Side-chain replacements in a minibinder against an SDR family oxidoreductase

The target was an SDR family NAD(P)-dependent oxidoreductase from Alphaproteobacteria.

Target sequence, possibly a single domain: MKDFSGKIAVVTGGGSGIGRALVQALTSEGCSVAMCDIREADMLETVRIAEKTAVQGVKITTFVADVAQEKETLAFRDHTGEQHETDHVHLLFNNAGIGGGGSMINTP

Starting binder: IEEFVRDLLKLVLEVAERVEEGERPSIVVDVGSENLPPGERVRLTVVIKEELPLDEMARQILRHAQ

This is the structural model for those sequences.
Amino acid sequence: MKDFSGKIAVVTGGGSGIGRALVQALTSEGCSVAMCDIREADMLETVRIAEKTAVQGVKITTFVADVAQEKETLAFRDHTGEQHETDHVHLLFNNAGIGGGGSMINTP
Amino acid sequence: IEEFVRDLLKLVLEVAERVEEGERPSIVVDVGSENLPPGERVRLTVVIKEELPLDEMARQILRHAQ
Repeated sequence: MKDFSGKIAVVTGGGSGIGRALVQALTSEGCSVAMCDIREADMLETVRIAEKTAVQGVKITTFVADVAQEKETLAFRDHTGEQHETDHVHLLFNNAGIGGGGSMINTP
Repeated sequence: IEEFVRDLLKLVLEVAERVEEGERPSIVVDVGSENLPPGERVRLTVVIKEELPLDEMARQILRHAQ
């Protein structure tokens, strides 16, 4: 993989903070993104931001899930495959954390 | 935040070039800083594969959440 163009990434916790920034940056580089978060409104704001800079042809999808709940993670898996018409992805950004779900944390 | 993400994506591409040869398929970054209370750290894990099957993706998501 030499660039993000034409790739598919999954971002957990895409509705805020680092996850939101990841979705915007990936889609501006030509990467399609499937994101999940516990709050739909937060993800819709991320979509609104990312669409302004997304490369033509990039797909951005949202799914409401608490990834600590197995059934919800499996449903997110299925939704991702259906919406992006794929049986695999290229990148997984695990950003949603234990006890910190949806919180924004800066990193050095 | 934007600079951290930019630097992270550069690192992702460097690692991804090596994955086809069986090298490190993931990057773990512990998100914490002196600007945060000690108990408010978040771990960011990046899994990089040429083809990451959806079942394995789900397993990695569940593992991270535990």

All structures and effects described here are computed predictions, and none has been tested experimentally.

Upon Val12→Tyr/Ser33→His, the complex was predicted to form less readily than with the template (the best design so far, here the starting binder). In the binder's first helix, Tyr12 kept valine's contact with target Phe4 and also reached target Leu91, while loop position 33 had no stable contact before or after. Binder Ala16 and Ile48 lost hold of target Met1 and Leu91, respectively, suggesting that the large ring displaced its neighbors.

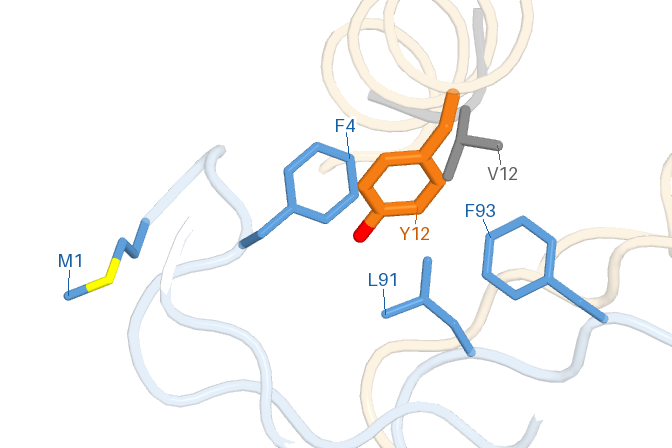
Val12→Tyr near target Met1, Phe4, Leu91 and Phe93, with the old side chain gray, the new one orange and target residues blue. These views use one predicted model apiece and draw its polar contacts as dashes; only those that persist from model to model count as bonds in the text.

The Val31→Gln/His64→Asp mutant was judged neutral in the prediction, and the template was retained. Polar Gln31 gave up a hydrophobic loop contact with target Ile18. In the second helix, His64 had hydrogen-bonded to the backbone of target Asn94 and Ala96, whereas Asp64 bonded only to Asn94. These contacts were either dispensable or offset by gains elsewhere.

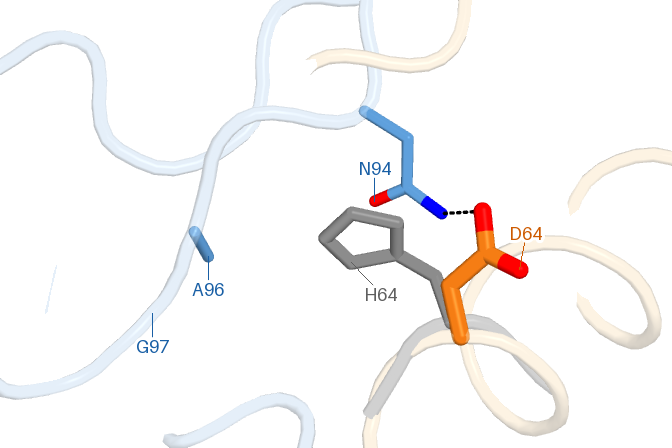
His64→Asp beside target Asn94, Ala96 and Gly97.

The Ala16→Val/Ile48→Val mutant was no different from the template in predicted binding and was set aside. Val16 still touched target Met1, and Val48, in the binder's second strand, still met target Leu91. Both sites apparently tolerated a modest change in aliphatic size.

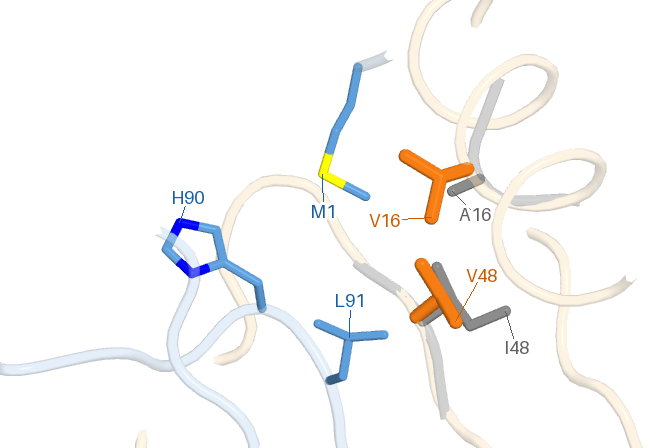
Ile48→Val and Ala16→Val with target Met1, His90 and Leu91.

With Val31→Ile/Ala58→Pro, modelled binding worsened. Ile31 added contacts with target Asn94 and Asn95, and Pro58 reached target Thr73 and Leu74 as well as Arg77. However, the binder shifted: its residues 44–46 lost their contacts with the target strand, which paired with binder Ile27 instead. Proline lacks a backbone NH and may have strained the second helix, although neither replacement was tried alone.

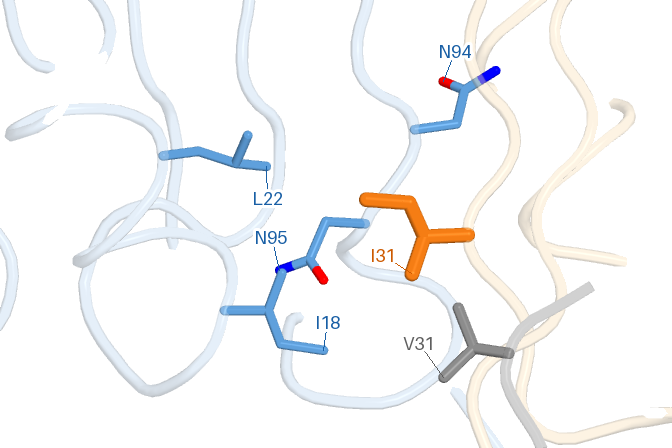
Val31→Ile near target Ile18, Leu22, Asn94 and Asn95, with the old binder laid onto the new pose.

Introducing Phe4→Leu/Glu51→Val/Leu62→Tyr left predicted affinity about the same, so the template stood. Binder Leu4 kept the contact with target Ile18, and Val51 that with target His88. Position 62, in the second helix, kept target Glu70 but traded Thr73 for Ala68 and Gln69. None of these sites seemed to require its original side chain.

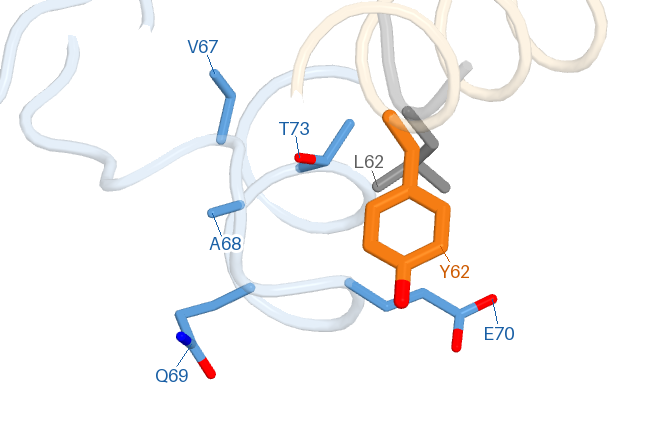
Leu62→Tyr beside target Val67, Ala68, Gln69, Glu70 and Thr73.

Upon Ile1→Val/Leu52→Phe, the complex was expected to form about as readily, and the mutant was not kept. At the binder's N-terminus, the shorter Val1 retained target Ile18 but lost Gly17. Loop residue Phe52 preserved the backbone hydrogen bond to target Val89 and extended to Leu92, so there appeared to be room for a larger hydrophobic group.

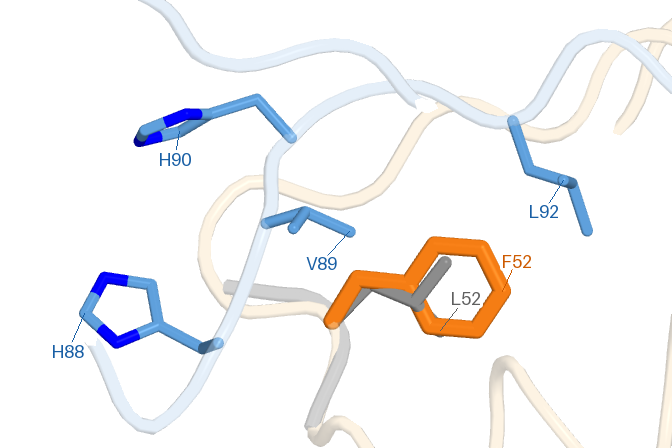
Leu52→Phe with target His88, Val89, His90 and Leu92.

The Val47→Ser/Lys49→Ser mutant was judged beneficial in the prediction and became the template. These positions, in and just after the second strand, kept their backbone hydrogen bonds to target Leu92 and His90, respectively. Ser47 lost valine's side-chain contact with Leu92, which binder Gln60 now touched, and binder Glu51 came unfavorably close to target Asp87. Small side chains may have eased the strand pairing, but the contacts did not clearly explain the gain.

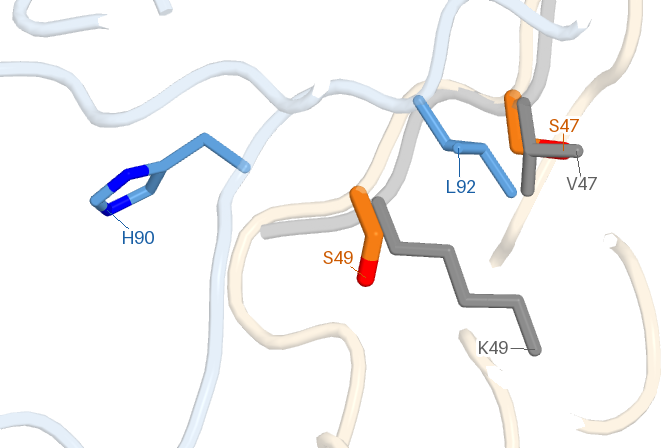
Val47→Ser and Lys49→Ser opposite target His90 and Leu92.

The Leu44→Val/Glu51→Phe mutant matched the template in predicted binding and was not carried forward. Phe51 removed the like-charge pairing with target Asp87 while still touching His88. In the second strand, Val44 lost leucine's close fit against target Phe93 and Asn95, and hydrogen bonds from binder Gln60 and His64 to target Asn94 disappeared. The gain and losses may have cancelled.

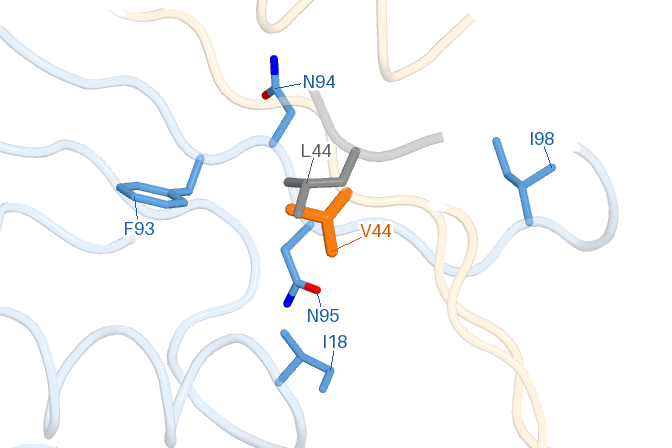
Leu44→Val near target Ile18, Phe93, Asn94, Asn95 and Ile98.

For Ile61→Thr/His64→Pro, the computed verdict was worsened binding. Ile61, in the second helix, had occupied a largely hydrophobic site formed by target Thr12, Val67, Thr73, Phe76 and Leu92; threonine no longer reached Phe76 or Leu92. Pro64 lost histidine's hydrogen bonds, and binder Ala65 left target Val67 and Ala68, consistent with proline distorting the end of the helix.

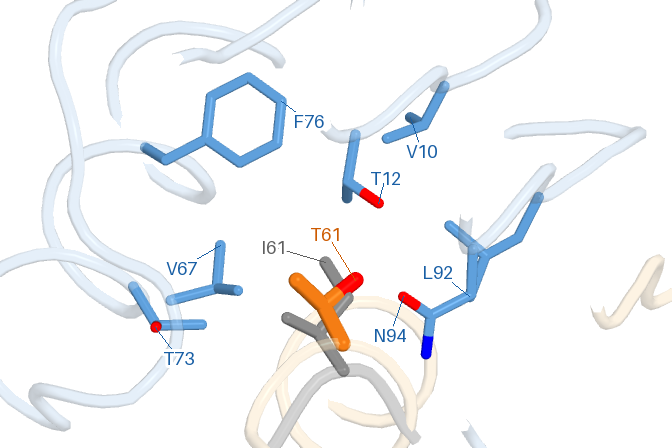
Ile61→Thr among target Val10, Thr12, Val67, Thr73, Phe76, Leu92 and Asn94.

Introducing Leu13→Arg/Glu51→Arg/Ile61→Thr raised predicted affinity, and this mutant became the template. Arg13, in the first helix, stayed against target Phe4 and formed a salt bridge with target Glu29. Arg51 turned the repulsion from target Asp87 into a salt bridge and hydrogen-bonded to His88. Thr61 made fewer hydrophobic contacts than isoleucine but now hydrogen-bonded to target Asn94. Charge complementarity was a plausible source of the gain, though no replacement was isolated. Since Thr61 was accommodated here, suspicion for the preceding loss fell mainly on Pro64.

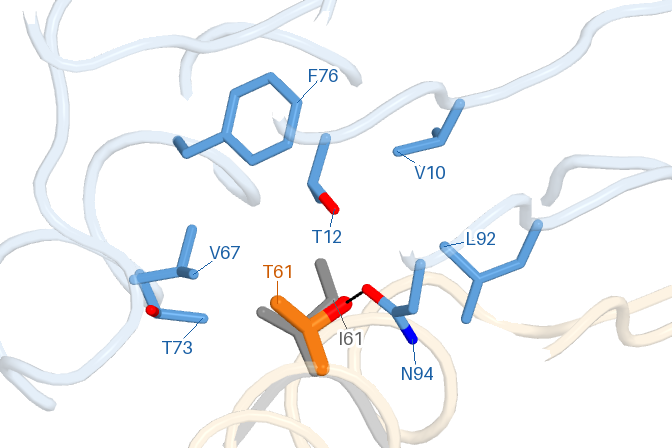
Ile61→Thr with target Val67, Thr73, Asn94 and neighboring residues.

Upon Arg41→Gly/Pro53→Val, the complex was predicted to form far less readily. Both loop residues had been peripheral, Arg41 grazing target Ile98 and Gly101, and Pro53 grazing Asp87 and His88. Gly41 had no stable contact and Val53 remained marginal, yet the binder moved, losing contacts with target Ile18 and Phe93. Adding a glycine and removing a proline may have loosened loops that positioned the binding surface.

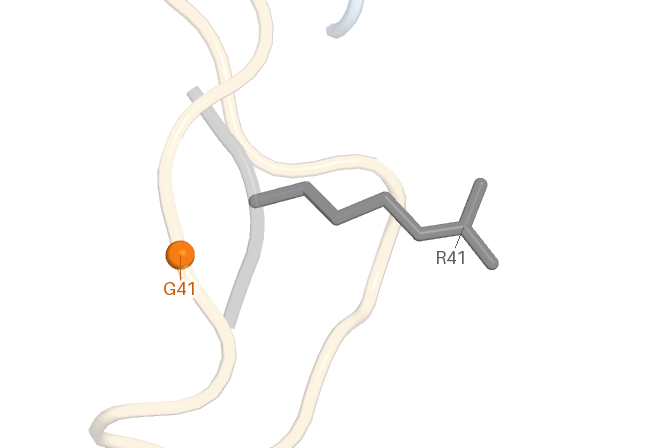
Arg41→Gly, with the old binder laid onto the new pose and no target residue close enough to be drawn.

The Ser49→Thr/Leu52→Val mutant was judged strongly detrimental in the prediction. Thr49 lost the backbone hydrogen bond to target His90. Val52 kept its bond to target Val89 but fell short of Leu92, which leucine had reached in this template. Both new residues branch at the β-carbon, which may have suited this closely paired loop poorly.

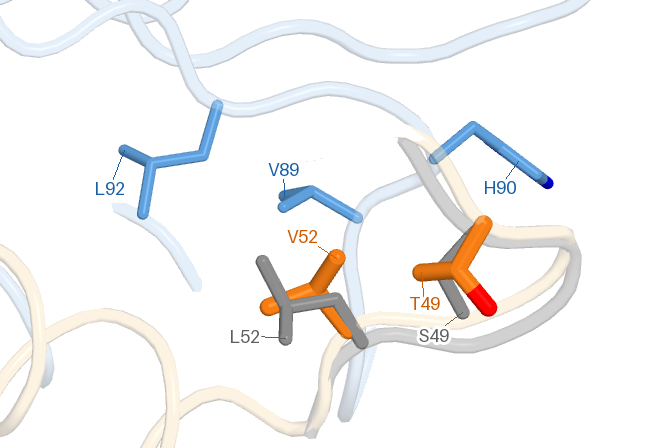
Leu52→Val and Ser49→Thr beside target Val89, His90 and Leu92.

The Val5→Tyr/Arg51→Gly mutant was a weaker predicted binder than the template. In the first helix, Val5 had fitted against target Ala21 and Leu22, whereas the bulkier tyrosine met only Ala21. Gly51 gave up the salt bridge to target Asp87 and the hydrogen bond to His88. Either loss could have accounted for the decline.

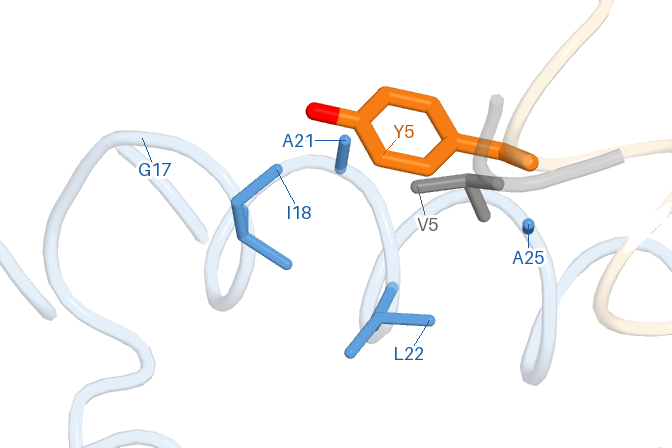
Val5→Tyr against target Gly17, Ile18, Ala21, Leu22 and Ala25.

With Val28→Ile/Ser47→Arg/Ser49→Asn, modelled binding worsened. Position 28, in the first strand, lost only a marginal contact near the target's C-terminus. Arg47 and Asn49 preserved the backbone bonds to target Leu92 and His90, but the arginine lay against Leu92 and binder Gln60 no longer did. The result was consistent with a preference for small residues at 47 and 49.

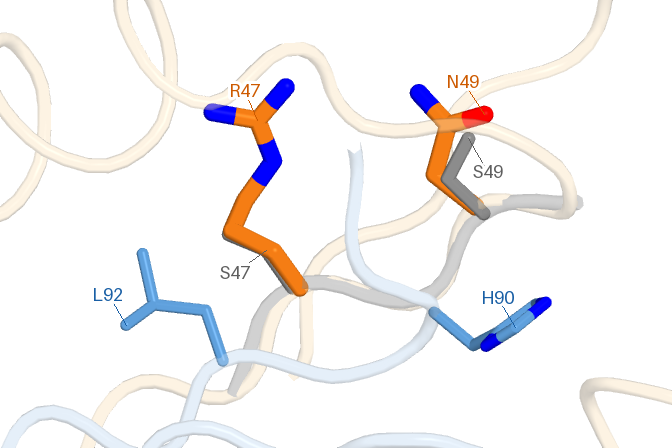
Ser47→Arg and Ser49→Asn opposite target His90 and Leu92.

Introducing Val12→Leu/Arg41→Leu lowered predicted affinity. Leu12 exchanged target Phe4 for Phe93, while Leu41, like arginine, only skimmed the target. As with Tyr12, binder Ile48 lost target Leu91, again suggesting crowding by a larger residue at 12, though the loss of Arg41 may also have mattered.

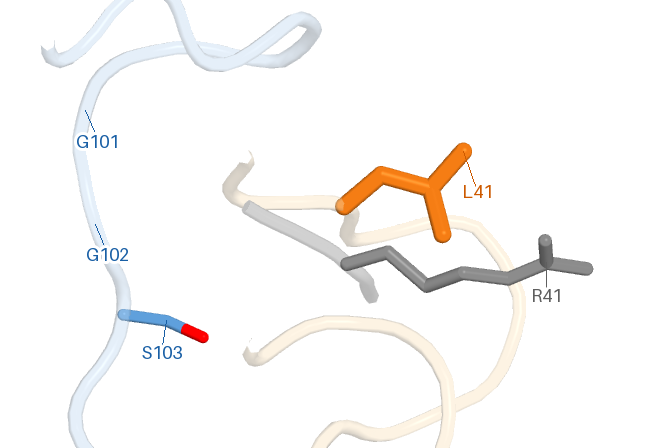
Arg41→Leu near target Gly101, Gly102 and Ser103.

Upon Val46→Asp/Ala58→Leu, the complex was expected to form far less readily. Asp46 lost valine's contact with target Phe93, a hydrophobic ring poorly suited to a carboxylate. Leu58 spread from target Arg77 onto Thr73 and Leu74. The binder shifted, and the backbone bonds of its Thr45 and Ser47 to the target strand broke. Pro58 had accompanied a similar shift, so this position may have had little room beyond alanine.

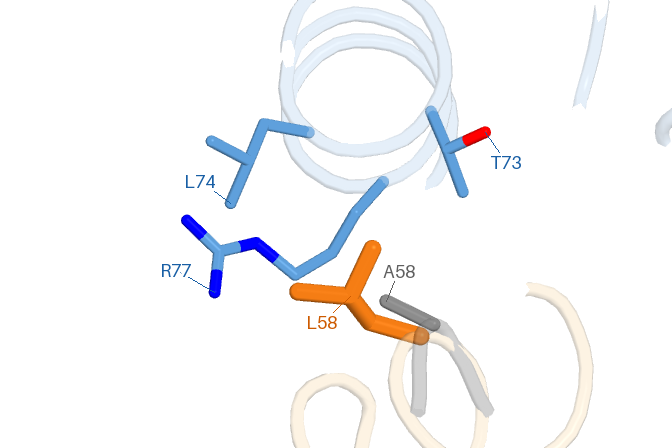
Ala58→Leu against target Thr73, Leu74 and Arg77.

The Thr45→Val/Gln60→Arg mutant was judged beneficial in the prediction and became the template. Val45, in the second strand, kept the backbone bond to target Asn94, and Arg60, in the second helix, lay against target Leu92 as glutamine had. Binder Ser47 gained contact with Leu92, while Thr61 and Leu62 each lost some packing. Valine's preference for strands may have helped, but these small changes did not account well for the gain.

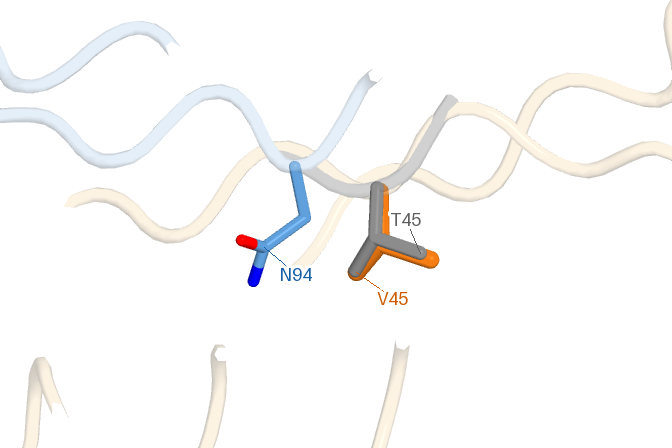
Thr45→Val beside target Asn94.

This last template was the best design overall, with a confidently modelled interface and far better predicted binding than the start. It carried Leu13→Arg/Thr45→Val/Val47→Ser/Lys49→Ser/Glu51→Arg/Gln60→Arg/Ile61→Thr.

Final binder: IEEFVRDLLKLVREVAERVEEGERPSIVVDVGSENLPPGERVRLVVSISERLPLDEMARRTLRHAQ

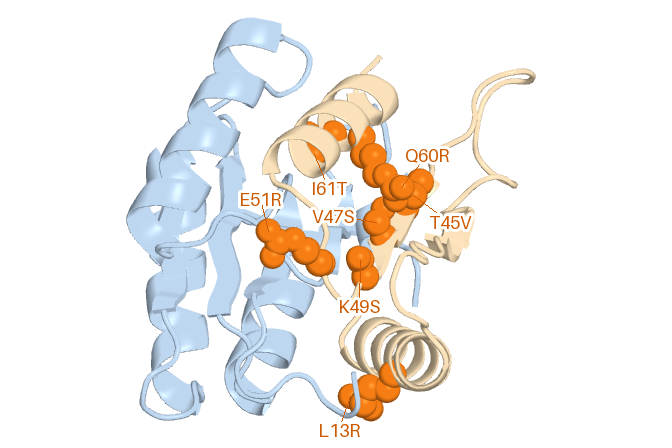
The final complex, with the target pale blue, the binder pale orange and side chains that differ from the start shown as orange spheres.

The predictions favored a binder whose residues 45, 47, 49 and 52 paired through their backbone with target Asn94, Leu92, His90 and Val89. Along this stretch, they favored serine at 47 and 49, hydrophobic residues at 46 and 48 against target Phe93 and Leu91, and leucine or a similarly far-reaching residue at 52. In the first helix, compact valines at 5 and 12 and leucine at 9 suited the target's hydrophobic surface around Leu22 and Phe4. In the second, Ala58 lay against target Arg77, while Thr61 and His64 bonded to target Asn94. Opposite charges completed the interface, with binder Arg13, Arg51 and Asp55 facing target Glu29, Asp87 and Arg77.

Because replacements were always combined, the warnings apply to individual positions only by inference. The predictions disfavored mutants with bulk at 5, 12 or 58, proline within the second helix, a charge at 46, β-branched residues at 49 and 52 together, or loss of Arg41 or Pro53. Added contacts brought no predicted benefit when the original strand pairing was lost.